The binder covers a largely helical surface on a rhodanese-like domain-containing protein from Ellagibacter. Exposed phenylalanine and valine side chains lie among polar and charged residues there, with a loop near the target's N-terminus at the edge. The binder is a 119-residue nanobody (VHH). All structures and binding effects described here are computed predictions, not measurements.

Target sequence: MGFRSWRFCVVLKADNLVQINTPADAEANLDSSDYVFIDLRKADDYKAGHIKGAIAADMDACKGGDFQNGVDTMKAALKDATGSESGADKKLVLICYSGKTYAQAGTNVLSVIGANMDNVFTLEGGMKVWTGATEA

Starting binder: EVQLVESGGGLVQPGGSLTLSCAASGSISGFDFMAWYRQAPGKKRELVAGIFDSGKTDYMDSVKGRFTISRDNAKNSVYLQMNSLRAEDTAVYYCAAVYYPPGVFREYWGQGTLVTVSS

Predicted starting complex, target first:
Amino acid sequence: MGFRSWRFCVVLKADNLVQINTPADAEANLDSSDYVFIDLRKADDYKAGHIKGAIAADMDACKGGDFQNGVDTMKAALKDATGSESGADKKLVLICYSGKTYAQAGTNVLSVIGANMDNVFTLEGGMKVWTGATEA
Amino acid sequence: EVQLVESGGGLVQPGGSLTLSCAASGSISGFDFMAWYRQAPGKKRELVAGIFDSGKTDYMDSVKGRFTISRDNAKNSVYLQMNSLRAEDTAVYYCAAVYYPPGVFREYWGQGTLVTVSS
């Protein structure tokens, strides 16, 4: 009866990227106060150009196995941006190079820090396919 | 398969102490991160304390100095010593263990143990 509940289950999270935000959806919400766009790419690539209004939370070390660094980095970024280390009730759109490995690292970190995972999205195609507003 | 079993919850008066225990059984040992979360009625689940395989700890601000997380890797277990308990600490407390080698992410959760702090 409750075997699929979190009480009794082994939760396999190998592919946490179940919620997709298309470029069109993201572009429509760039100026919305309900959204936080989070750039997970290397800091130098963020500085070179990122989606308008996106905050930086470099997940390179985390993707490479330093989970502790990922947690510290994301908590600091979310606290600065939202006042809450877990992102408050904002919709969180994760931005990576192509929408896969950095986004997976960011999603795993957000799960651990207690973010509302119903509000976590991955930008489909990442920066590779983005044609909307950017800044440096 | 991994199971997490919490124990140690109960009713305690303000200023009292409790120790929560959580043992992980099954095929995985050496979790990268073990932690206690809590959820009060009508509130979001929040990370109370976590401990990495490095031994580094992470605490929410309101529990620093009052709660201590520790782990015993030989017993695949994590503990939360809760001192100076306050009514605001009343919640269901959940144990979690995270296994995160390169290319893998697995979270395991216990069913929760109730801590009630009341006169």

Numbering runs sequentially along each chain, without an antibody scheme. In the starting model, the binder's Phe33 in CDR1 and Tyr100 and Phe105 in CDR3 gather around target Phe67, while CDR2 meets target Gln68, Val71, Asp72 and Lys75. Each variant is made from, and compared with, the best design so far, called the baseline.

## Variant 1: Y100H

Y100H, in CDR3, is expected to enhance affinity and enters the baseline. Histidine keeps the tyrosine's packing against target Cys62 and Phe67, and binder Pro102 gains contact with target Gly65. The smaller ring may let the loop settle closer to the target.

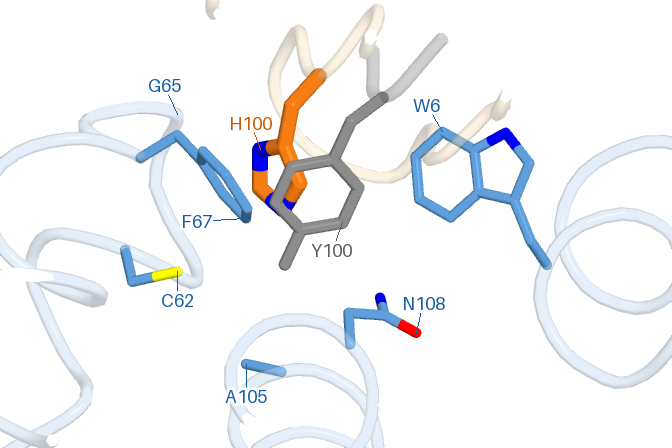
Y100H near target Cys62, Gly65, Phe67 and Asn108, with the old side chain gray, the new one orange and target residues blue. Only one of the repeated predictions is pictured each time, with dashes for its possible hydrogen bonds; a bond that most other predictions lack is treated as absent in the text.

## Variant 2: F105P

The CDR3 edit F105P is expected to reduce affinity sharply and is dropped. Binder Phe105 lies against target Phe67, Asn108 and Val112, whereas the proline variant has no reliably modelled binding position. Proline removes the aromatic ring and restricts the backbone, and either change could be responsible.

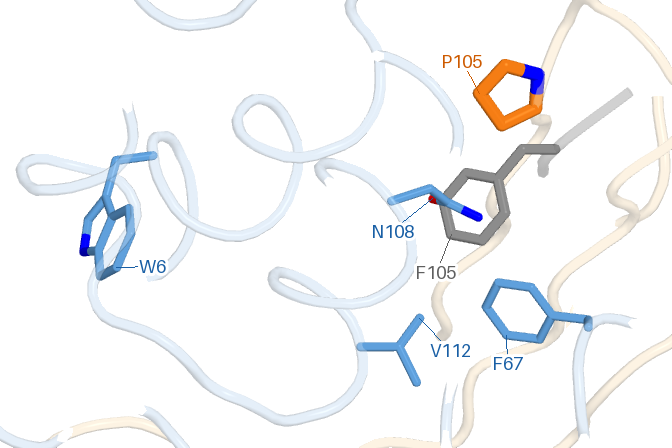
F105P with target Phe67, Asn108 and Val112.

## Variant 3: E107F

Placing phenylalanine in CDR3 through E107F is expected to enhance affinity. The glutamate only grazes target Ser111 and Val112, while the new ring rests on target Val10 and Val112, and the binder shifts. A nonpolar ring plausibly suits these valines better than a carboxylate, which prefers to stay hydrated. The baseline becomes Y100H/E107F.

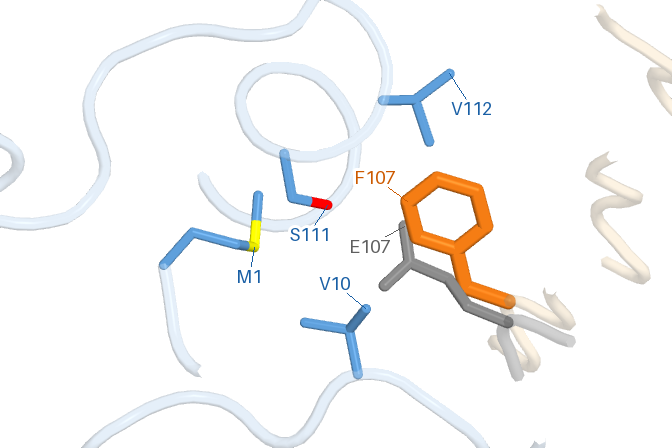
E107F beside target Val10, Ser111 and Val112.

## Variant 4: R106Q

With R106Q in CDR3, predicted affinity is essentially unchanged, and the baseline keeps arginine. Binder Arg106 touches Cys9 in the target's N-terminal loop, and glutamine finds no lasting partner. That contact therefore seems to contribute little.

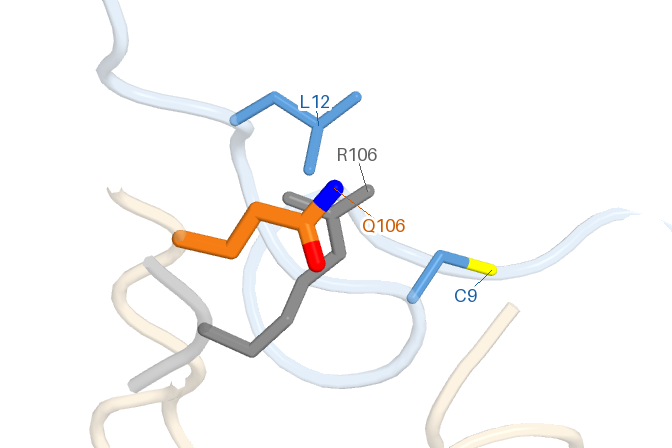
R106Q near target Cys9 and Leu12.

## Variant 5: V98D

V98D, early in CDR3, is expected to reduce affinity greatly and is set aside. Binder Val98 sits against target Phe67, but with aspartate the complex cannot be modelled with confidence. The likely cost is burying a charge beside a hydrophobic ring.

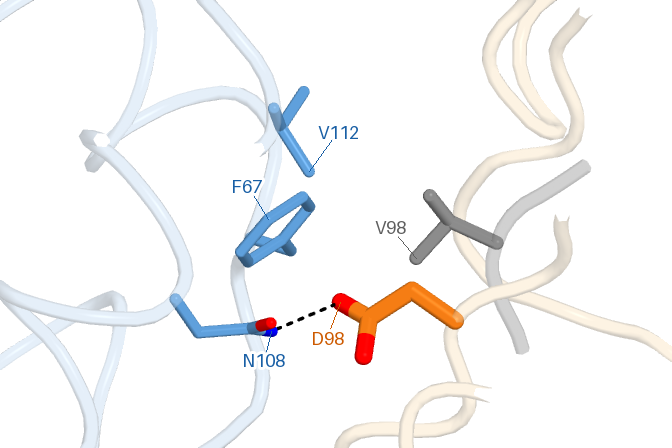
V98D with target Phe67, Asn108 and Val112.

## Variant 6: F107Y

Adding a hydroxyl through F107Y is expected to reduce affinity, so phenylalanine stays at this CDR3 position. Tyrosine still reaches target Val112 but exchanges target Val10 for Leu12. The polar tip may push the ring into a less favorable fit among these aliphatic side chains.

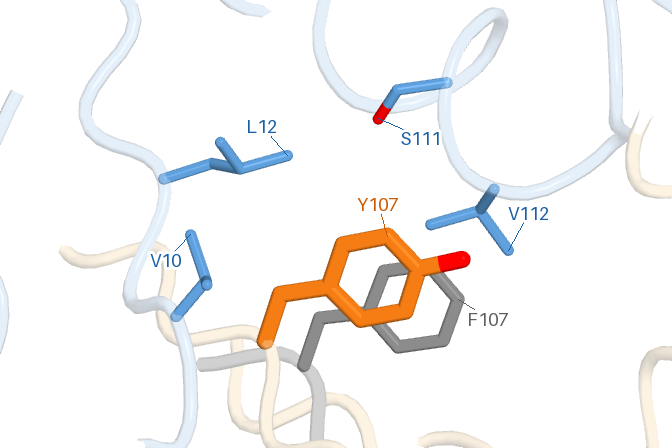
F107Y among target Val10, Leu12 and Val112.

## Variant 7: F105Y

Though chemically conservative, F105Y is expected to reduce affinity severely and is not kept. No dependable pose emerges to replace the one in which binder Phe105 meets target Phe67, Asn108 and Val112. That spot may lack room or a hydrogen-bond partner for the hydroxyl, although no contacts are available to confirm this.

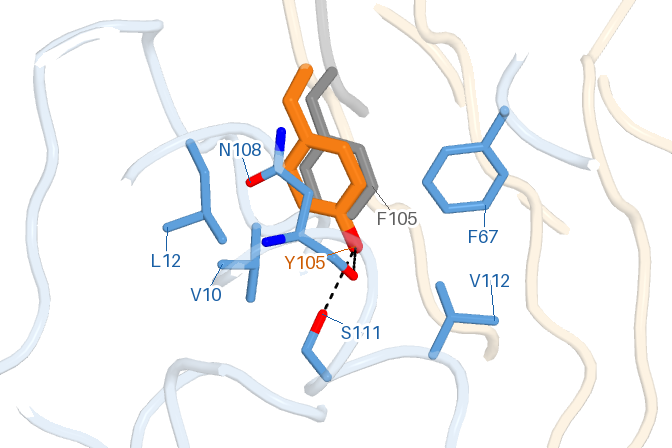
F105Y with target Leu12, Phe67, Asn108 and Val112.

## Variant 8: Y108D

A large reduction in affinity is expected from Y108D, at the end of CDR3, and the baseline stands. Binder Tyr108 leans on target Cys9, while aspartate holds no stable contact. The binder shifts: its Pro102 leaves target Gly64 and Gly65, its Asp32 meets target Phe67, and its Asp58 moves away from the like charge of target Glu85. Replacing a ring with a small charged group may disturb how CDR3 sits, outweighing any relief from that repulsion.

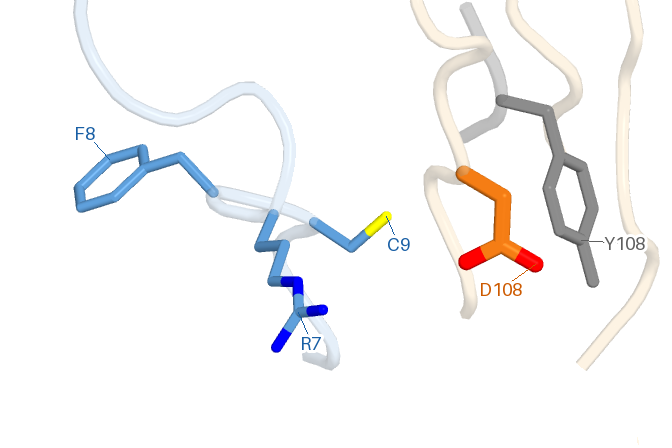
Y108D beside target Arg7, Phe8 and Cys9.

## Variant 9: D32K

The CDR1 charge reversal D32K is expected to reduce affinity and is discarded. Binder Asp32 only brushes target Gly65 and Phe67, and lysine brushes Gly65 alone. Elsewhere, binder Phe33 loses target Phe67, and binder Pro102 loses target Gly64 and Gly65. The effect looks indirect, with the long, positive side chain perhaps unsettling nearby packing.

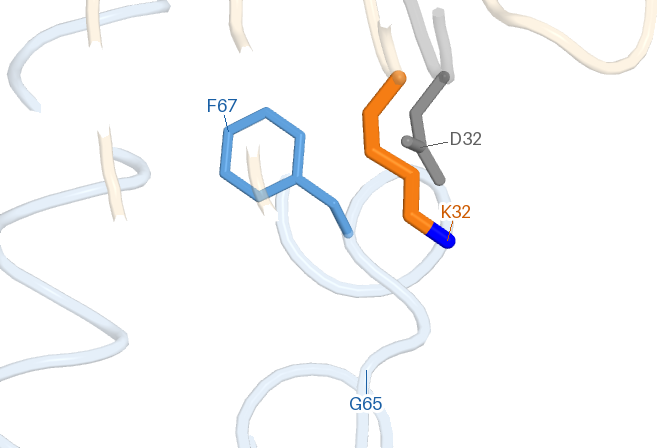
D32K near target Gly65 and Phe67.

## Variant 10: Y108W

Y108W is expected to leave affinity about where it is, so tyrosine remains. Like aspartate at this CDR3 position, tryptophan gives up target Cys9 and shifts the pose, yet it carries no comparable penalty. This suggests that a large, uncharged ring matters more here than the Cys9 contact, possibly as support for the binder's own loop.

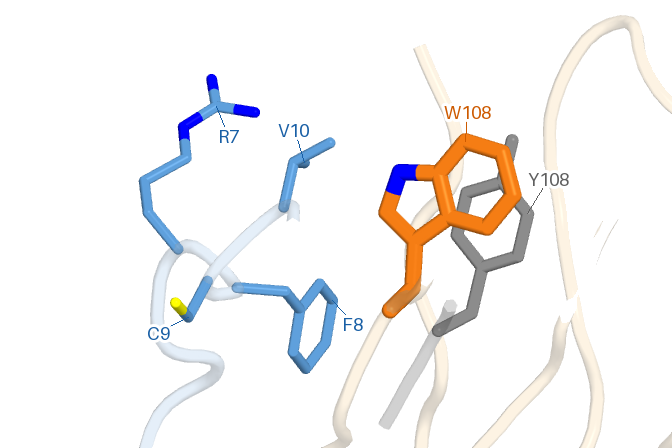
Y108W alongside target Arg7, Phe8, Cys9 and Val10.

## Variant 11: F105Q

Little change in affinity is expected from F105Q, which is not adopted. The binder takes a different pose, and in place of Phe105's packing on target Phe67, Asn108 and Val112, the glutamine hydrogen-bonds to the backbone of target Met127. Because the result describes another binding arrangement, it does not show that glutamine can replace phenylalanine at the original site.

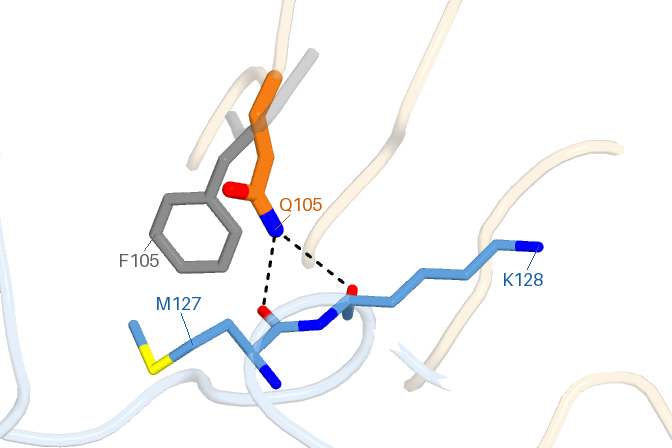
F105Q near target Met127 and Lys128, with the old binder laid onto the new pose.

## Variant 12: P102L

P102L, in the middle of CDR3, is expected to reduce affinity markedly and is rejected. Binder Pro102 fits against target Gly64 and Gly65, whereas leucine only skims Gly64. Glycines leave their backbone exposed, and a compact proline ring probably matches that surface better than a longer, branched side chain.

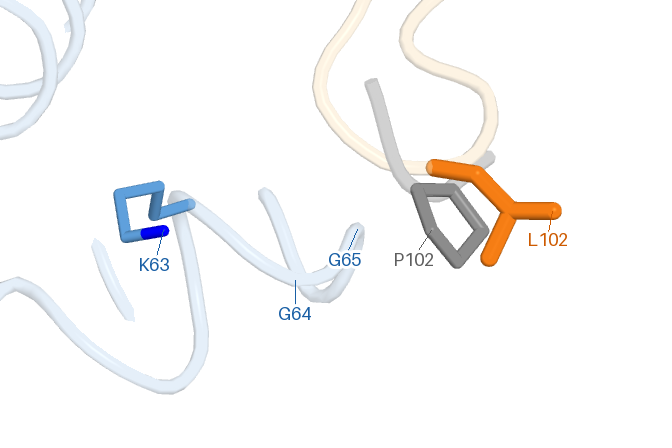
P102L beside target Lys63, Gly64 and Gly65.

## Variant 13: V98M

For V98M, the expectation is a steep reduction in affinity, and valine is retained. The packing of binder Val98 on target Phe67 gives way to a model with no trustworthy placement. Methionine is nonpolar, so hydrophobicity alone seems insufficient. Taken with V98D, this points to a need for a compact nonpolar side chain at the base of CDR3.

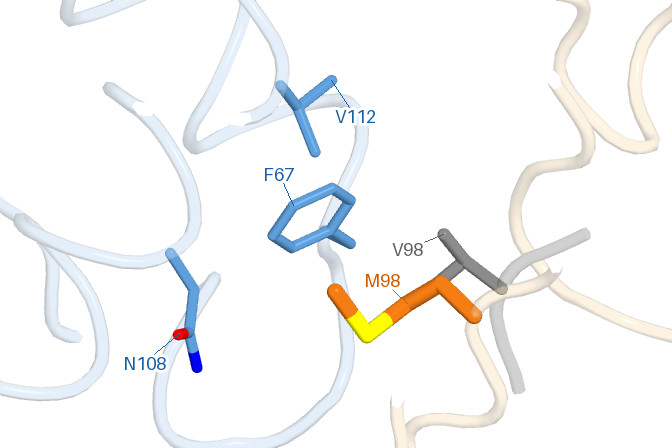
V98M with target Phe67, Asn108 and Val112.

## Variant 14: P102G

Removing the side chain with P102G is expected to reduce affinity substantially, so proline stays. Its contacts with target Gly64 and Gly65 vanish, glycine forms no persistent replacement, and the binder shifts. Since both a larger and a smaller residue fare poorly, proline probably supplies a close fit along with a backbone restraint that shapes CDR3.

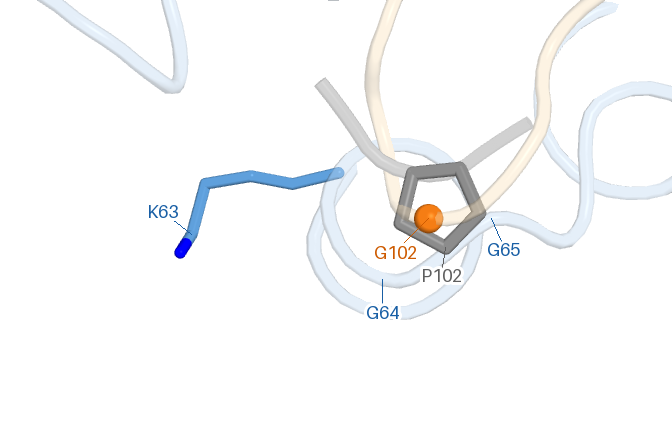
P102G beside target Lys63, Gly64 and Gly65.

## Variant 15: R106W

R106W is expected to have little effect on affinity and is not carried forward. The arginine's contact with target Cys9 is lost, and tryptophan, despite its size, settles on no target residue. Together with R106Q, this suggests a CDR3 position that tolerates changes in both charge and bulk.

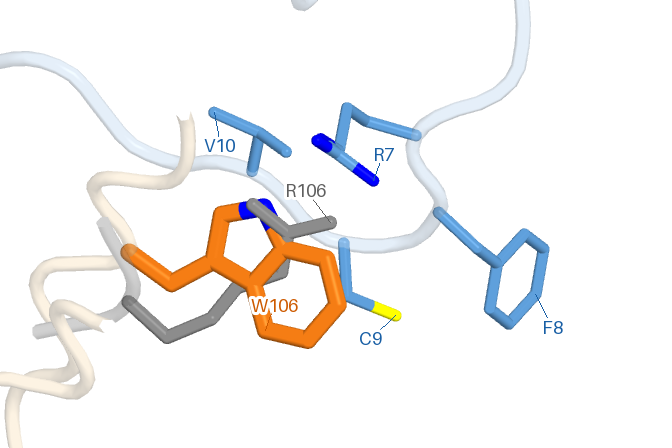
R106W near target Arg7, Phe8, Cys9 and Val10.

## Variant 16: F107H

Predicted affinity holds roughly level with F107H, and the baseline keeps phenylalanine. Where binder Phe107 rests on target Val10 and Val112, histidine hydrogen-bonds to the backbone of target Trp130 in a different pose. As with F105Q, the tie says little about how a polar residue would suit the original patch.

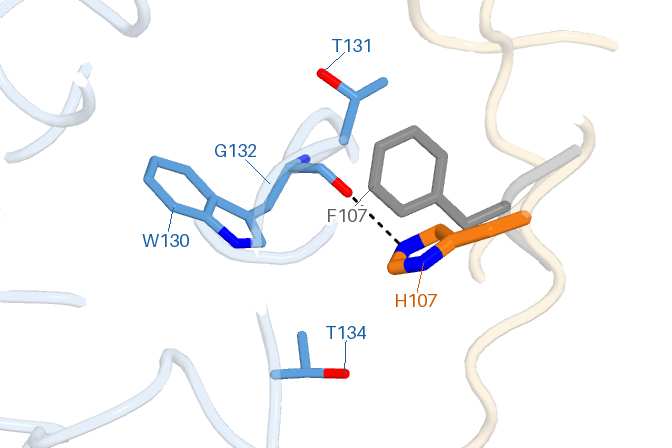
F107H near target Trp130, Thr131, Gly132 and Thr134, with the old binder laid onto the new pose.

## Variant 17: F52V

In CDR2, F52V is expected to reduce affinity strongly and is dropped. Binder Phe52 covers Gln68 and Val71, about a turn apart on a target helix, and the valine variant yields no convincing bound arrangement. Valine is presumably too short to span that surface.

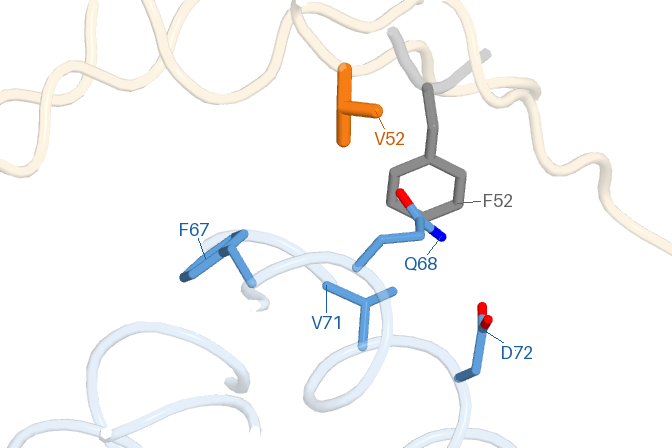
F52V with target Phe67, Gln68, Val71 and Asp72.

## Variant 18: D53S

The CDR2 edit D53S is expected to enhance affinity and joins the baseline. Neither aspartate nor serine touches the target consistently. Elsewhere, binder Asp32 gains packing on target Phe67 and framework Gln111 on target Arg7, while binder Phe105 loses Phe67. These contacts do not clearly explain the gain, though removing a charge may let the binder's loops rearrange.

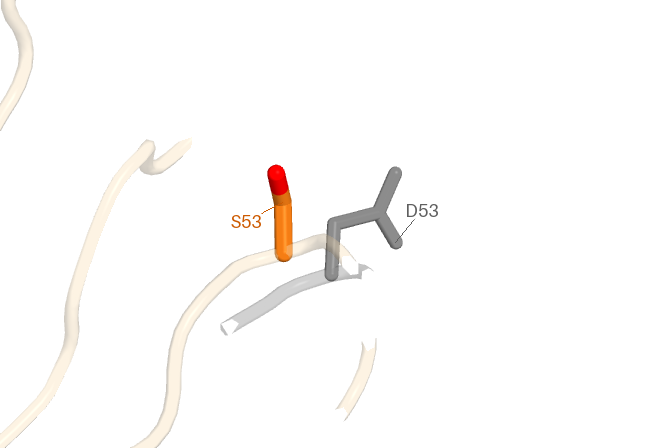
D53S, with no target residue close enough to be drawn.

## The resulting design

The best design overall is D53S/Y100H/E107F, and together these edits are expected to enhance affinity greatly over the start.

Final binder: EVQLVESGGGLVQPGGSLTLSCAASGSISGFDFMAWYRQAPGKKRELVAGIFSSGKTDYMDSVKGRFTISRDNAKNSVYLQMNSLRAEDTAVYYCAAVYHPPGVFRFYWGQGTLVTVSS

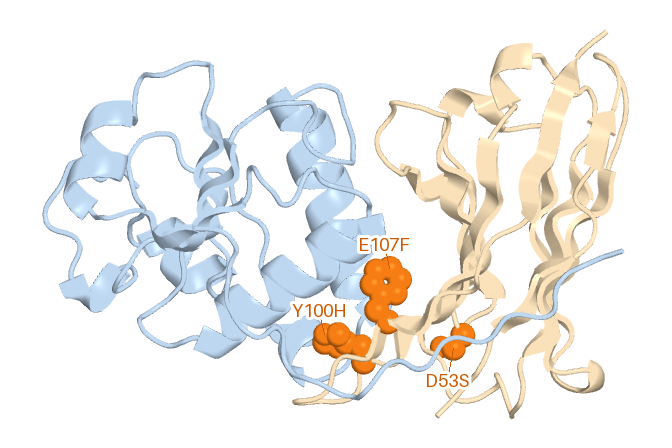
The whole final complex, with the target pale blue, the binder pale orange and the side chains changed by D53S/Y100H/E107F as orange spheres.

## What this target wants from a binder

The predictions favor closely fitted, mostly nonpolar cover for target Phe67 and Val112. In the final model, binder Phe33 and Val98 touch both, and binder Phe105 and Phe107 add packing on Val112. Among the residues tried, this pose prefers compact valine at binder position 98 and phenylalanine at 105 and 107. Histidine is favored at 100, where it meets target Cys62 and Phe67 and hydrogen-bonds to target Asn108. Proline suits 102, opposite the target's glycines, and a broad ring suits 52, over target Gln68 and Val71.

Polar contacts surround this core, although no variant tests them directly. Binder Lys56, Asp58 and Asp61 form salt bridges with target Asp72, Lys75 and Lys79, respectively. Binder Ser54 hydrogen-bonds to target Gln68, and binder Tyr37 to the backbone of target Val112. At the binder's periphery, the predictions prefer serine to aspartate at 53, accept tyrosine or tryptophan at 108, and leave 106 fairly free.

They argue against aspartate at binder positions 98 and 108, lysine at 32, a longer side chain at 98, a smaller one at 52, proline at 105, and replacing Pro102. Even an added hydroxyl on Phe105 or Phe107 is expected to reduce affinity, and the polar substitutions that preserve predicted affinity at those positions do so only in a different pose.